The binder covers a largely helical patch on the target, with small and hydrophobic residues on the helices and polar, charged and aromatic ones in the adjoining loops. The target is an auto-transporter adhesin head GIN domain-containing protein from Bacteroidota, possibly just one domain of it.

Target: MVVTTANIMLLASQGTNLVIDAETKSTAELINIAGAVGIAEGHLTIKNCGKKQFADLLSIKTVYPKNITFDFTEIKV

Starting antibody Fv: VH: EVQLVESGGGLVQPGGSLRLSCAASGYTNLNSYMHWVRQAPGKGLEWVARVYPSDSSTSYNQKFKGRFTLSVDNSKNTAYLQMNSLRAEDTAVYYCARARTLWWGQGTLVTVSS VL: DIQMTQSPSSLSASVGDRVTITCRSSQSLDDIDTRNELHWYQQKPGKAPKLLIYTTSLLNSGVPSRFSGSGSGTDFTLTISSLQPEDFATYFCSQQNDYGQTFGQGTKVEIK

Predicted starting complex, target first:
């Protein structure tokens, strides 16, 4: 079962630090999650970012840049 | 649940001092600001100061610099506002707030009156 | 420092009305280097403020979708698309940046 974006945003609104797979979320969803995490001054790590367009990563970053980590360490075996 | 509880308000004479406390629970991130915001009776909101608990760095509304001092005790997850040389115009409800003012306490009333 | 001016100071409206409140900053909030954030708060008598909208247009958790925010530069708007009985309150805009925070003077929304 996939955890919904709405449930993730509820967790974020409680100050929860989150790790999210970029391949499971749209850029718009990641922007919303980044906002909810950032306003609570939590931390968002986004994994598997390699397939997102650079412009999309910039859009996500600009919400609360100090509260985001992009993880480019992808291991394909 | 994140909760903020202010205490230490009361009646004080002009020129007096008070120390307000803000105890936080349900959120222990030291990389998150703690703020004080006040509201005089029937008036709007006025930001007072903030502290970053991890390094204790502070920022003050210049209006209060020199009279108010903000500090933290991380072992108690508590911020303190030391208010000195109080004046009648400092009469207000003092709120603490956390993060980017996402969470707010209930406020504590400070009355400065002869 | 950045001053925030709200308009109107008060308004009277009926349940179901569309309500618009504006907030104007003394400087453009578009400057990337100062990281200006524009927020909206609701406050009911005897209660602490409650964050409604942050970063101009993002709804805080649990806030009804009838609330929306928009704007850029110096001009920002809070809209309530269909006013409900629980929406009668005072509304504040605020800007936050790396140096601090300032609030607008508030807009009281009253029942007609």
């Amino acid at each position: 079962m996939v955890v919904t974006t709405a449930n993730i945003m509820l967790l974020a609104s409680q100050g929860t630090n989150l790790v999210i797979d970029a391949e499971t979320k749209s850029t718009a969803e990641l922007i919303n999650i980044a906002g909810a995490v950032g306003i609570a001054e939590g931390h968002l790590t986004i994994k598997n970012c390699g397939k997102k367009q650079f412009a999309d990563l910039l859009s996500i970053k600009t919400v609360y840049p100090k509260n985001i980590t992009f993880d480019f360490t992808e291991i394909k075996v | 649940e994140v909760q903020l509880v202010e205490s230490g308000g009361g009646l004080v004479q002009p020129g007096g001092s008070l120390r307000l406390s803000c105890a936080a629970s349900g959120y222990t991130n030291l990389n998150s600001y703690m703020h004080w915001v006040r509201q005089a009776p029937g008036k709007g909101l006025e930001w007072v100061a903030r502290v970053y608990p991890s390094d204790s760095s502070t920022s003050y509304n210049q209006k209060f610099k020199g009279r108010f001092t903000l500090s933290v005790d991380n072992s108690k997850n508590t911020a303190y506002l030391q208010m000195n040389s109080l004046r009648a115009e400092d009469t207000a409800v003092y709120y603490c707030a956390r993060a980017r003012t996402l969470w707010w306490g209930q406020g504590t009333l400070v009355t400065v009156s002869s | 420092d950045i001053q925030m001016t709200q308009s109107p100071s008060s308004l009277s409206a009926s349940v179901g009305d569309r309500v618009t409140i504006t907030c104007r900053s003394s400087q453009s909030l578009d400057d990337i280097d100062t990281r200006n954030e524009l927020h909206w708060y609701q406050q009911k008598p005897g209660k602490a403020p409650k964050l409604l909208i942050y970063t101009t247009s993002l709804l805080n958790s649990g806030v009804p979708s009838r609330f929306s925010g928009s704007g850029s530069g110096t001009d920002f708007t809070l809209t309530i698309s269909s006013l409900q009985p629980e929406d009668f309150a005072t509304y504040f805009c605020s800007q936050q940046n790396d140096y601090g925070q300032t609030f607008g003077q508030g807009t009281k929304v009253e029942i007609k």

Binder residues carry H: or L: for the heavy or light chain, and target residues have no prefix. Numbering is sequential along each chain. All structures and binding effects here are computed, and none has been measured.

## Candidate 1

In the H:S32E + H:L102F variant, predicted recognition of the target is poorer than in the starting design, which remains the current lead. H:S32 in CDR-H1 hydrogen-bonds to E41, and H:L102 in CDR-H3 rests on I39 and A40. The variant cannot be placed reliably. Glutamate may repel E41, or phenylalanine may crowd the helix.

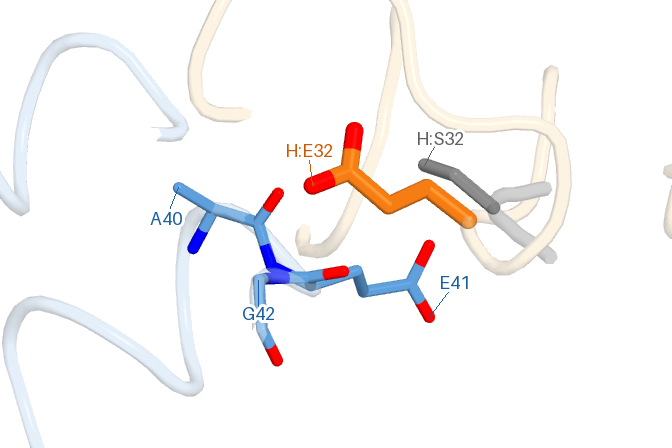
H:S32E overlaid on the earlier pose near E41, with the old side chain gray, the new one orange and target residues blue. Dashes in these pictures mark polar contacts in a single prediction; the text follows the consensus of the predictions, so the two can differ.

## Candidate 2

The predicted effect of H:Y33P + H:A99Q + H:R100L on binding is negative, and the pose is uncertain. In the current lead, H:Y33 hydrogen-bonds to E41 through its backbone, and H:A99 sits against A40 and E41. H:R100 lies along I39, E41 and Y64, hydrogen-bonding to N67 and the G38 backbone. Proline lacks a backbone NH, glutamine needs more room, and leucine has no polar tip, so any of them could be responsible.

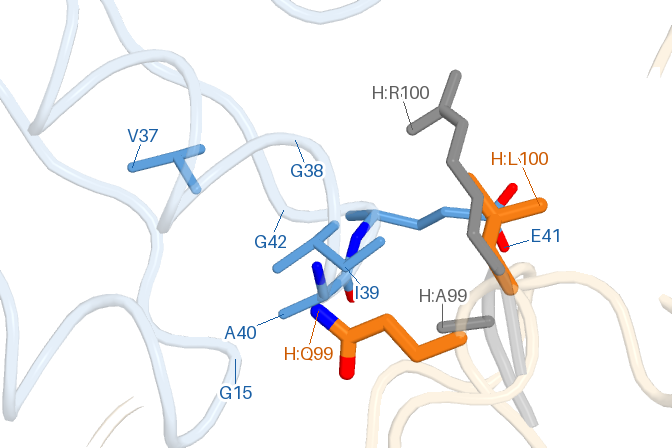
H:R100L and H:A99Q overlaid on the earlier pose beside G38, I39, A40 and E41.

## Candidate 3

Given H:A99R + H:R100Y, the binder is predicted to bind worse than the current lead. No dependable pose emerges. Although CDR-H3 still has an arginine, it occupies a spot against A40 and E41 that may be too tight, while tyrosine probably cannot reproduce the bonds to G38 and N67.

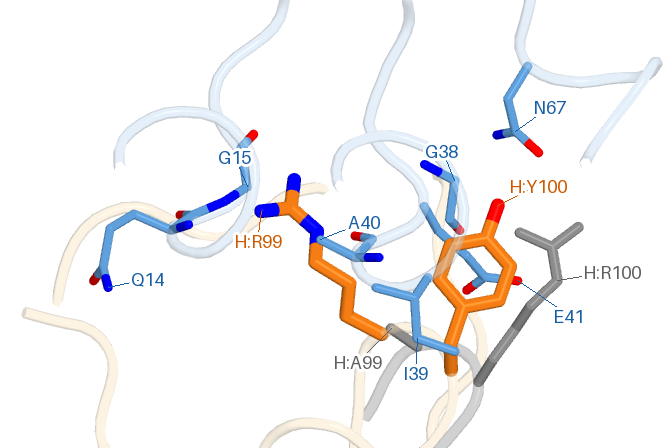
H:R100Y and H:A99R overlaid on the earlier pose near G38, A40, E41 and N67.

## Candidate 4

With H:S32P + H:R100N + L:Y54S, modelled binding deteriorates versus the current lead, and the placement is unresolved. Framework residue L:Y54 lies over G35, I39 and Y64 and hydrogen-bonds to the backbone of G35 and A36. Serine and asparagine are probably too short to stand in for tyrosine and arginine, and proline removes the hydroxyl that meets E41.

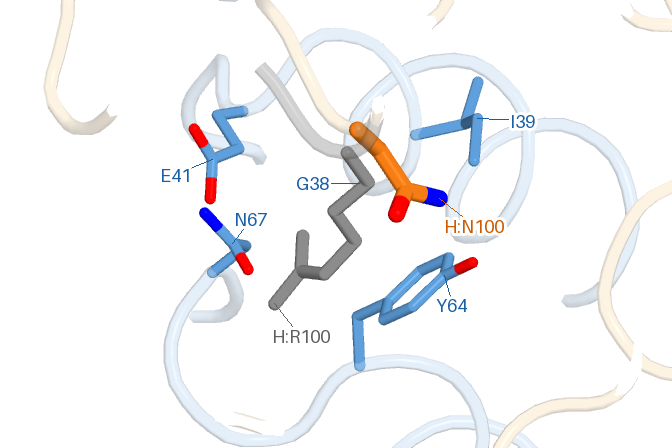
H:R100N overlaid on the earlier pose among G38, I39, E41, Y64 and N67.

## Candidate 5

In the L:Y54V + L:T55W variant, recognition is predicted to be poorer than in the current lead, with no trustworthy pose. Valine lacks the ring and hydroxyl that tyrosine presents to the helix. Next door in CDR-L2, tryptophan replaces a threonine that hydrogen-bonds to Y64, and may be too bulky.

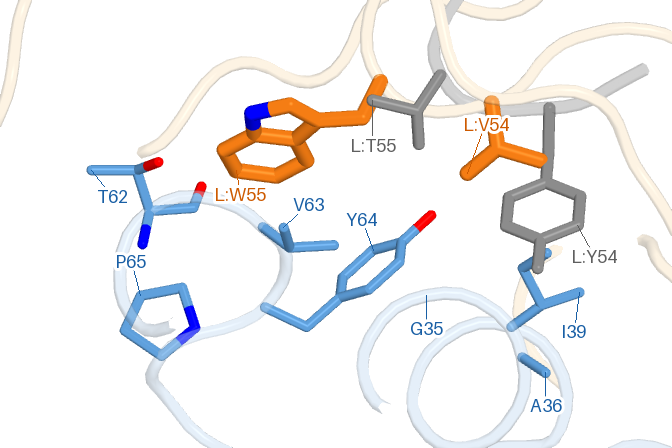
L:Y54V and L:T55W near G35, A36, I39 and Y64.

## Candidate 6

The computed effect of H:G26M + H:Y27F on binding is positive, and this becomes the current lead. H:Y27 touches G15 and hydrogen-bonds to the backbone of A40 and E41. Phenylalanine gives up those bonds and settles against Q14 and G15, while methionine grazes Q14, where glycine had no stable contact.

H:N29 also gains a bond to the G15 backbone, and H:W103 reaches S13. Closer seating on this edge may explain the gain, though neither mutation is tested alone.

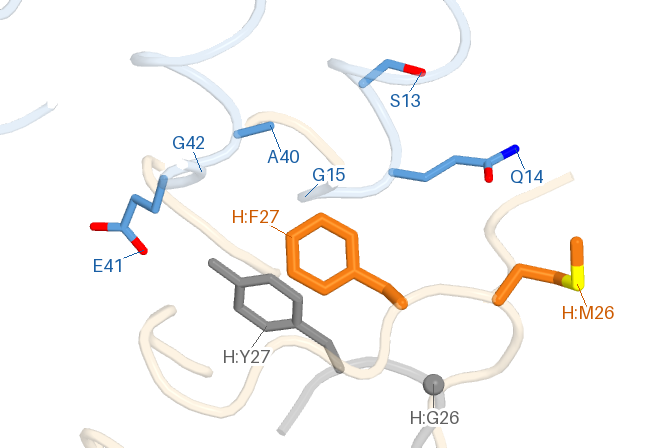
H:Y27F and H:G26M near S13, Q14, G15, A40 and E41.

## Candidate 7

Given L:E37D + L:T55I, the binder is expected to bind far better, and the pair is carried into the current lead. The shorter aspartate in CDR-L1 loses glutamate's hydrogen bond to Y64 and only brushes it. Isoleucine extends threonine's contact with Y64 to V63, and L:D98 in CDR-L3 gains a salt bridge with K66.

The hydrophobic fit and charge pairing plausibly outweigh the losses, which include the recently gained heavy-chain contacts with S13, Q14 and the G15 backbone.

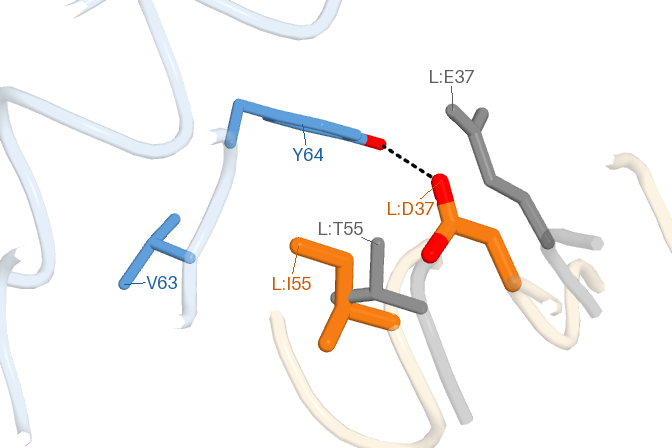
L:T55I and L:E37D beside V63 and Y64.

## Candidate 8

With H:Y33H + L:T34D + L:N60Q, predicted binding holds about steady, so the current lead stays. Histidine keeps the backbone bond to E41 and adds side-chain bonding and packing, but H:N29 and H:S32 lose their hydrogen bonds to that residue, perhaps cancelling the benefit. Position L:34 stays clear of the target, and L:Q60 just reaches I39.

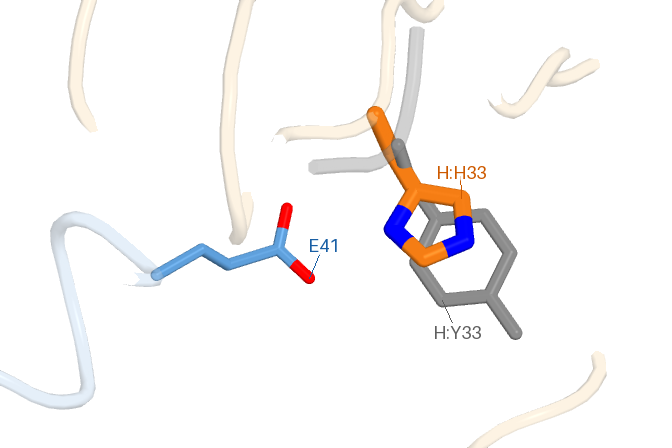
H:Y33H beside E41.

## Candidate 9

In the H:M26N + H:Y33H + H:M34S variant, predicted recognition improves over the current lead, which it replaces. Histidine again engages E41, and H:S32 again loses its bond, but this time H:N29 keeps its own. H:N26 skims Q14, where methionine no longer has a stable contact, and H:34 stays off the target.

H:V2 now meets Q14, and H:F27 takes over contacts with Q14 and A40 from H:W103. Since histidine brought no net gain in candidate 8, the accompanying mutations probably matter, perhaps by reshaping CDR-H1.

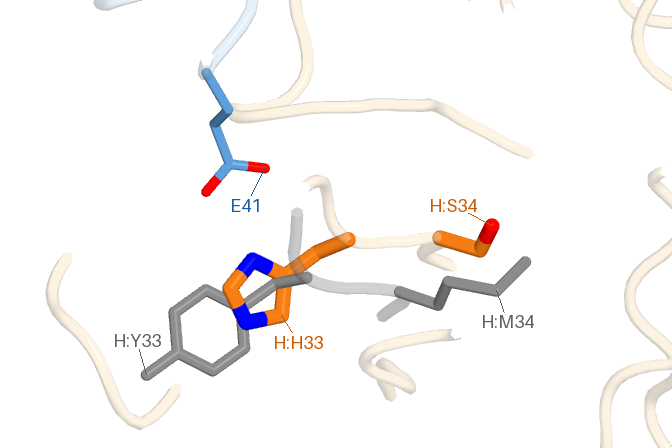
H:Y33H and H:M34S, with E41 of the target.

## Candidate 10

The predicted effect of H:F27L + H:R100Y + L:Y54H on binding is strongly negative relative to the current lead, and no credible pose is found. The mutations replace the ring on Q14, G15 and A40, the arginine spanning G38 to N67, and the tyrosine bonded to G35 and A36. Their separate costs cannot be read from this candidate.

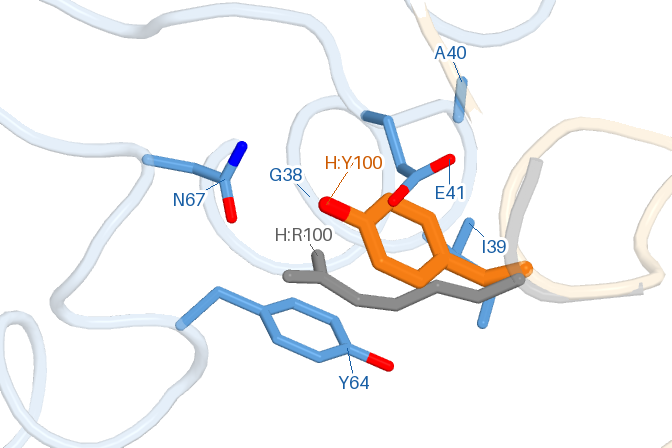
H:R100Y overlaid on the earlier pose near G38, I39, E41, Y64 and N67.

## Candidate 11

Given H:F27L + H:R100Y, the binder is expected to bind far worse than the current lead. The pose stays uncertain even with L:Y54 intact, so the previous drop does not require L:Y54H. A rigid, neutral tyrosine seems a poor substitute for a flexible cation lying beside E41, though H:F27L could contribute.

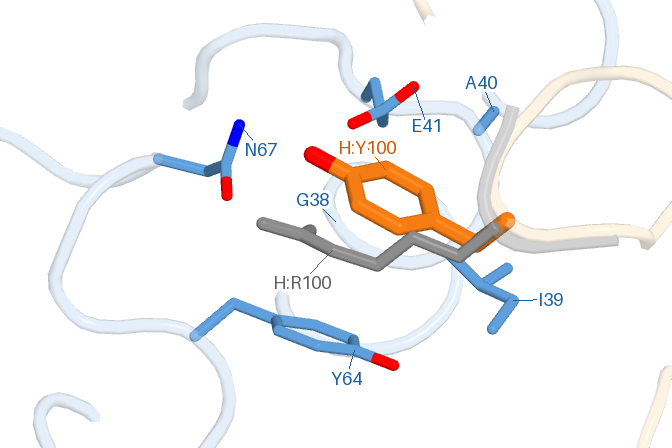
H:R100Y overlaid on the earlier pose beside G38, I39, A40, E41, Y64 and N67.

## Candidate 12

With L:H39F + L:I55F, computed binding deteriorates sharply versus the current lead. L:H39 in CDR-L1 only brushes I39 and Y64, whereas phenylalanine packs against I39. L:F55 adds G35, G38 and I39 to isoleucine's contacts with V63 and Y64.

Meanwhile, H:V2 loses Q14, H:F27 loses A40 and H:A99 loses E41. The extra light-chain bulk may pry the heavy chain out of position.

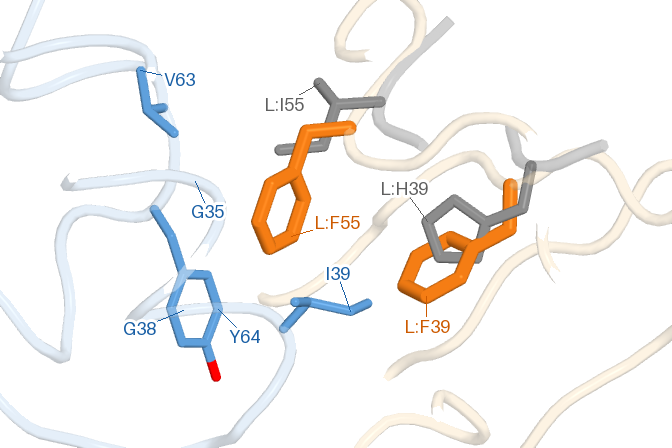
L:I55F and L:H39F beside G35, G38, I39, V63 and Y64.

## Candidate 13

In the H:F27L + H:R100G + L:D37E variant, predicted recognition is far poorer than in the current lead, and the binder cannot be positioned with confidence. Glycine removes arginine's entire side chain and may loosen CDR-H3. That is a plausible cause, but the smaller residue at H:27 and the restored glutamate near Y64 cannot be excluded.

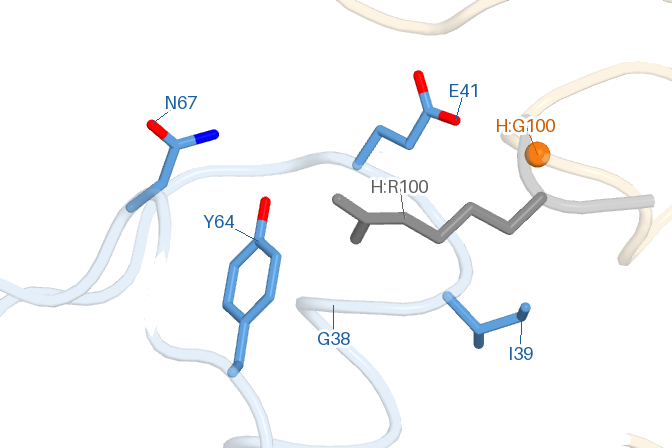
H:R100G near G38, I39, E41, Y64 and N67.

## Candidate 14

The modelled effect of H:F27L + H:S32N on binding is roughly neutral, and the current lead is kept. Leucine loses the ring's contacts with Q14, G15 and A40, while asparagine lies against E41 as serine does. H:V2 leaves Q14 and H:L102 leaves S13, but H:W103 returns to Q14 and A40, apparently compensating.

Because H:F27L is tolerated here, replacing H:R100 is the likelier problem in candidates 10, 11 and 13.

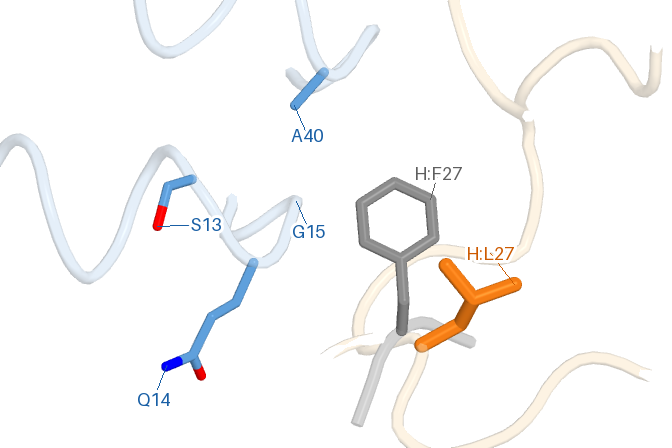
H:F27L near S13, Q14, G15 and A40.

## Candidate 15

Given H:H33R + L:Y54W, the binder is expected to bind far worse than the current lead. Arginine trades histidine's side-chain hydrogen bond for a salt bridge with E41. Tryptophan keeps tyrosine's packing and adds V63, but loses the bonds to the G35 and A36 backbone. That loss, together with a new close approach of positive H:R100 to positive K66, may outweigh the salt bridge.

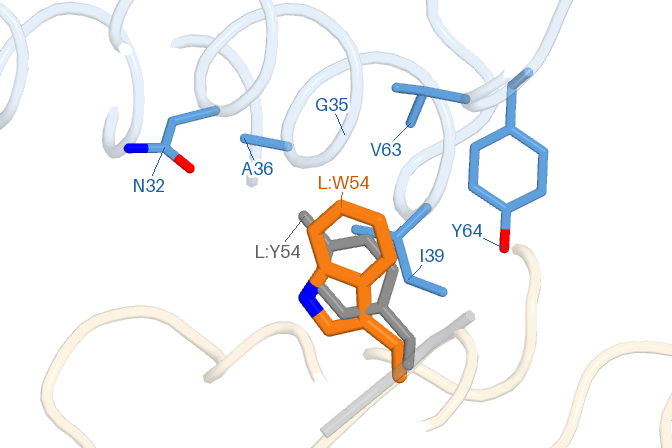
L:Y54W beside G35, A36, I39, V63 and Y64.

## What the target asks of a binder

Candidate 9 is the best design overall, with a confidently modelled interface and far better predicted binding than the start. It carries H:G26N + H:Y27F + H:Y33H + H:M34S + L:E37D + L:T55I.

Final design: VH: EVQLVESGGGLVQPGGSLRLSCAASNFTNLNSHSHWVRQAPGKGLEWVARVYPSDSSTSYNQKFKGRFTLSVDNSKNTAYLQMNSLRAEDTAVYYCARARTLWWGQGTLVTVSS VL: DIQMTQSPSSLSASVGDRVTITCRSSQSLDDIDTRNDLHWYQQKPGKAPKLLIYITSLLNSGVPSRFSGSGSGTDFTLTISSLQPEDFATYFCSQQNDYGQTFGQGTKVEIK

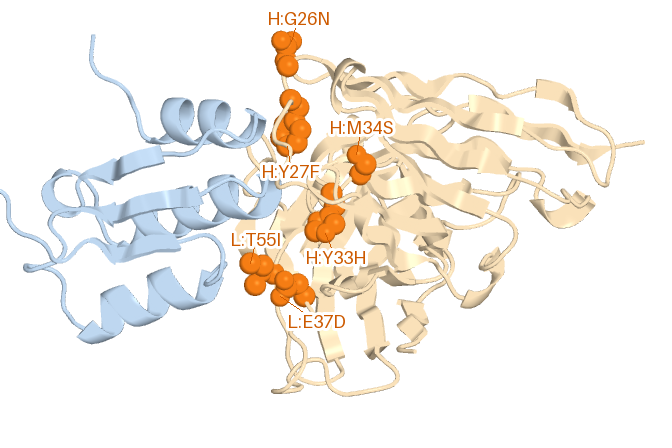
The final complex, with the target pale blue, the binder pale orange and side chains that differ from the start as orange spheres.

The predictions favor keeping arginine at H:100, stretched across I39, E41 and Y64 and bonded to G38 and N67, and tyrosine at L:54, where it both packs and bonds to the helix backbone. Every candidate that replaces either fares worse, although always with other mutations present.

Around these, they favor a medium-sized hydrophobe at L:55 for V63 and Y64, paired with aspartate at L:37, and an acid at L:98 for K66. E41 suits neutral hydrogen-bonding partners at H:29 and H:33, with compact neighbors at H:32 and H:99. H:L102 and L:L51 supply aliphatic cover for I39. The Q14 and G15 edge is more forgiving, accepting phenylalanine or leucine at H:27.

The predictions argue against an acid facing E41, proline at H:32 or H:33, long side chains at H:99, and large rings at L:55, though each comes from combined mutations. Extra packing is a poor trade when it costs bonds to the target's backbone at G35 and A36 or unseats the other chain.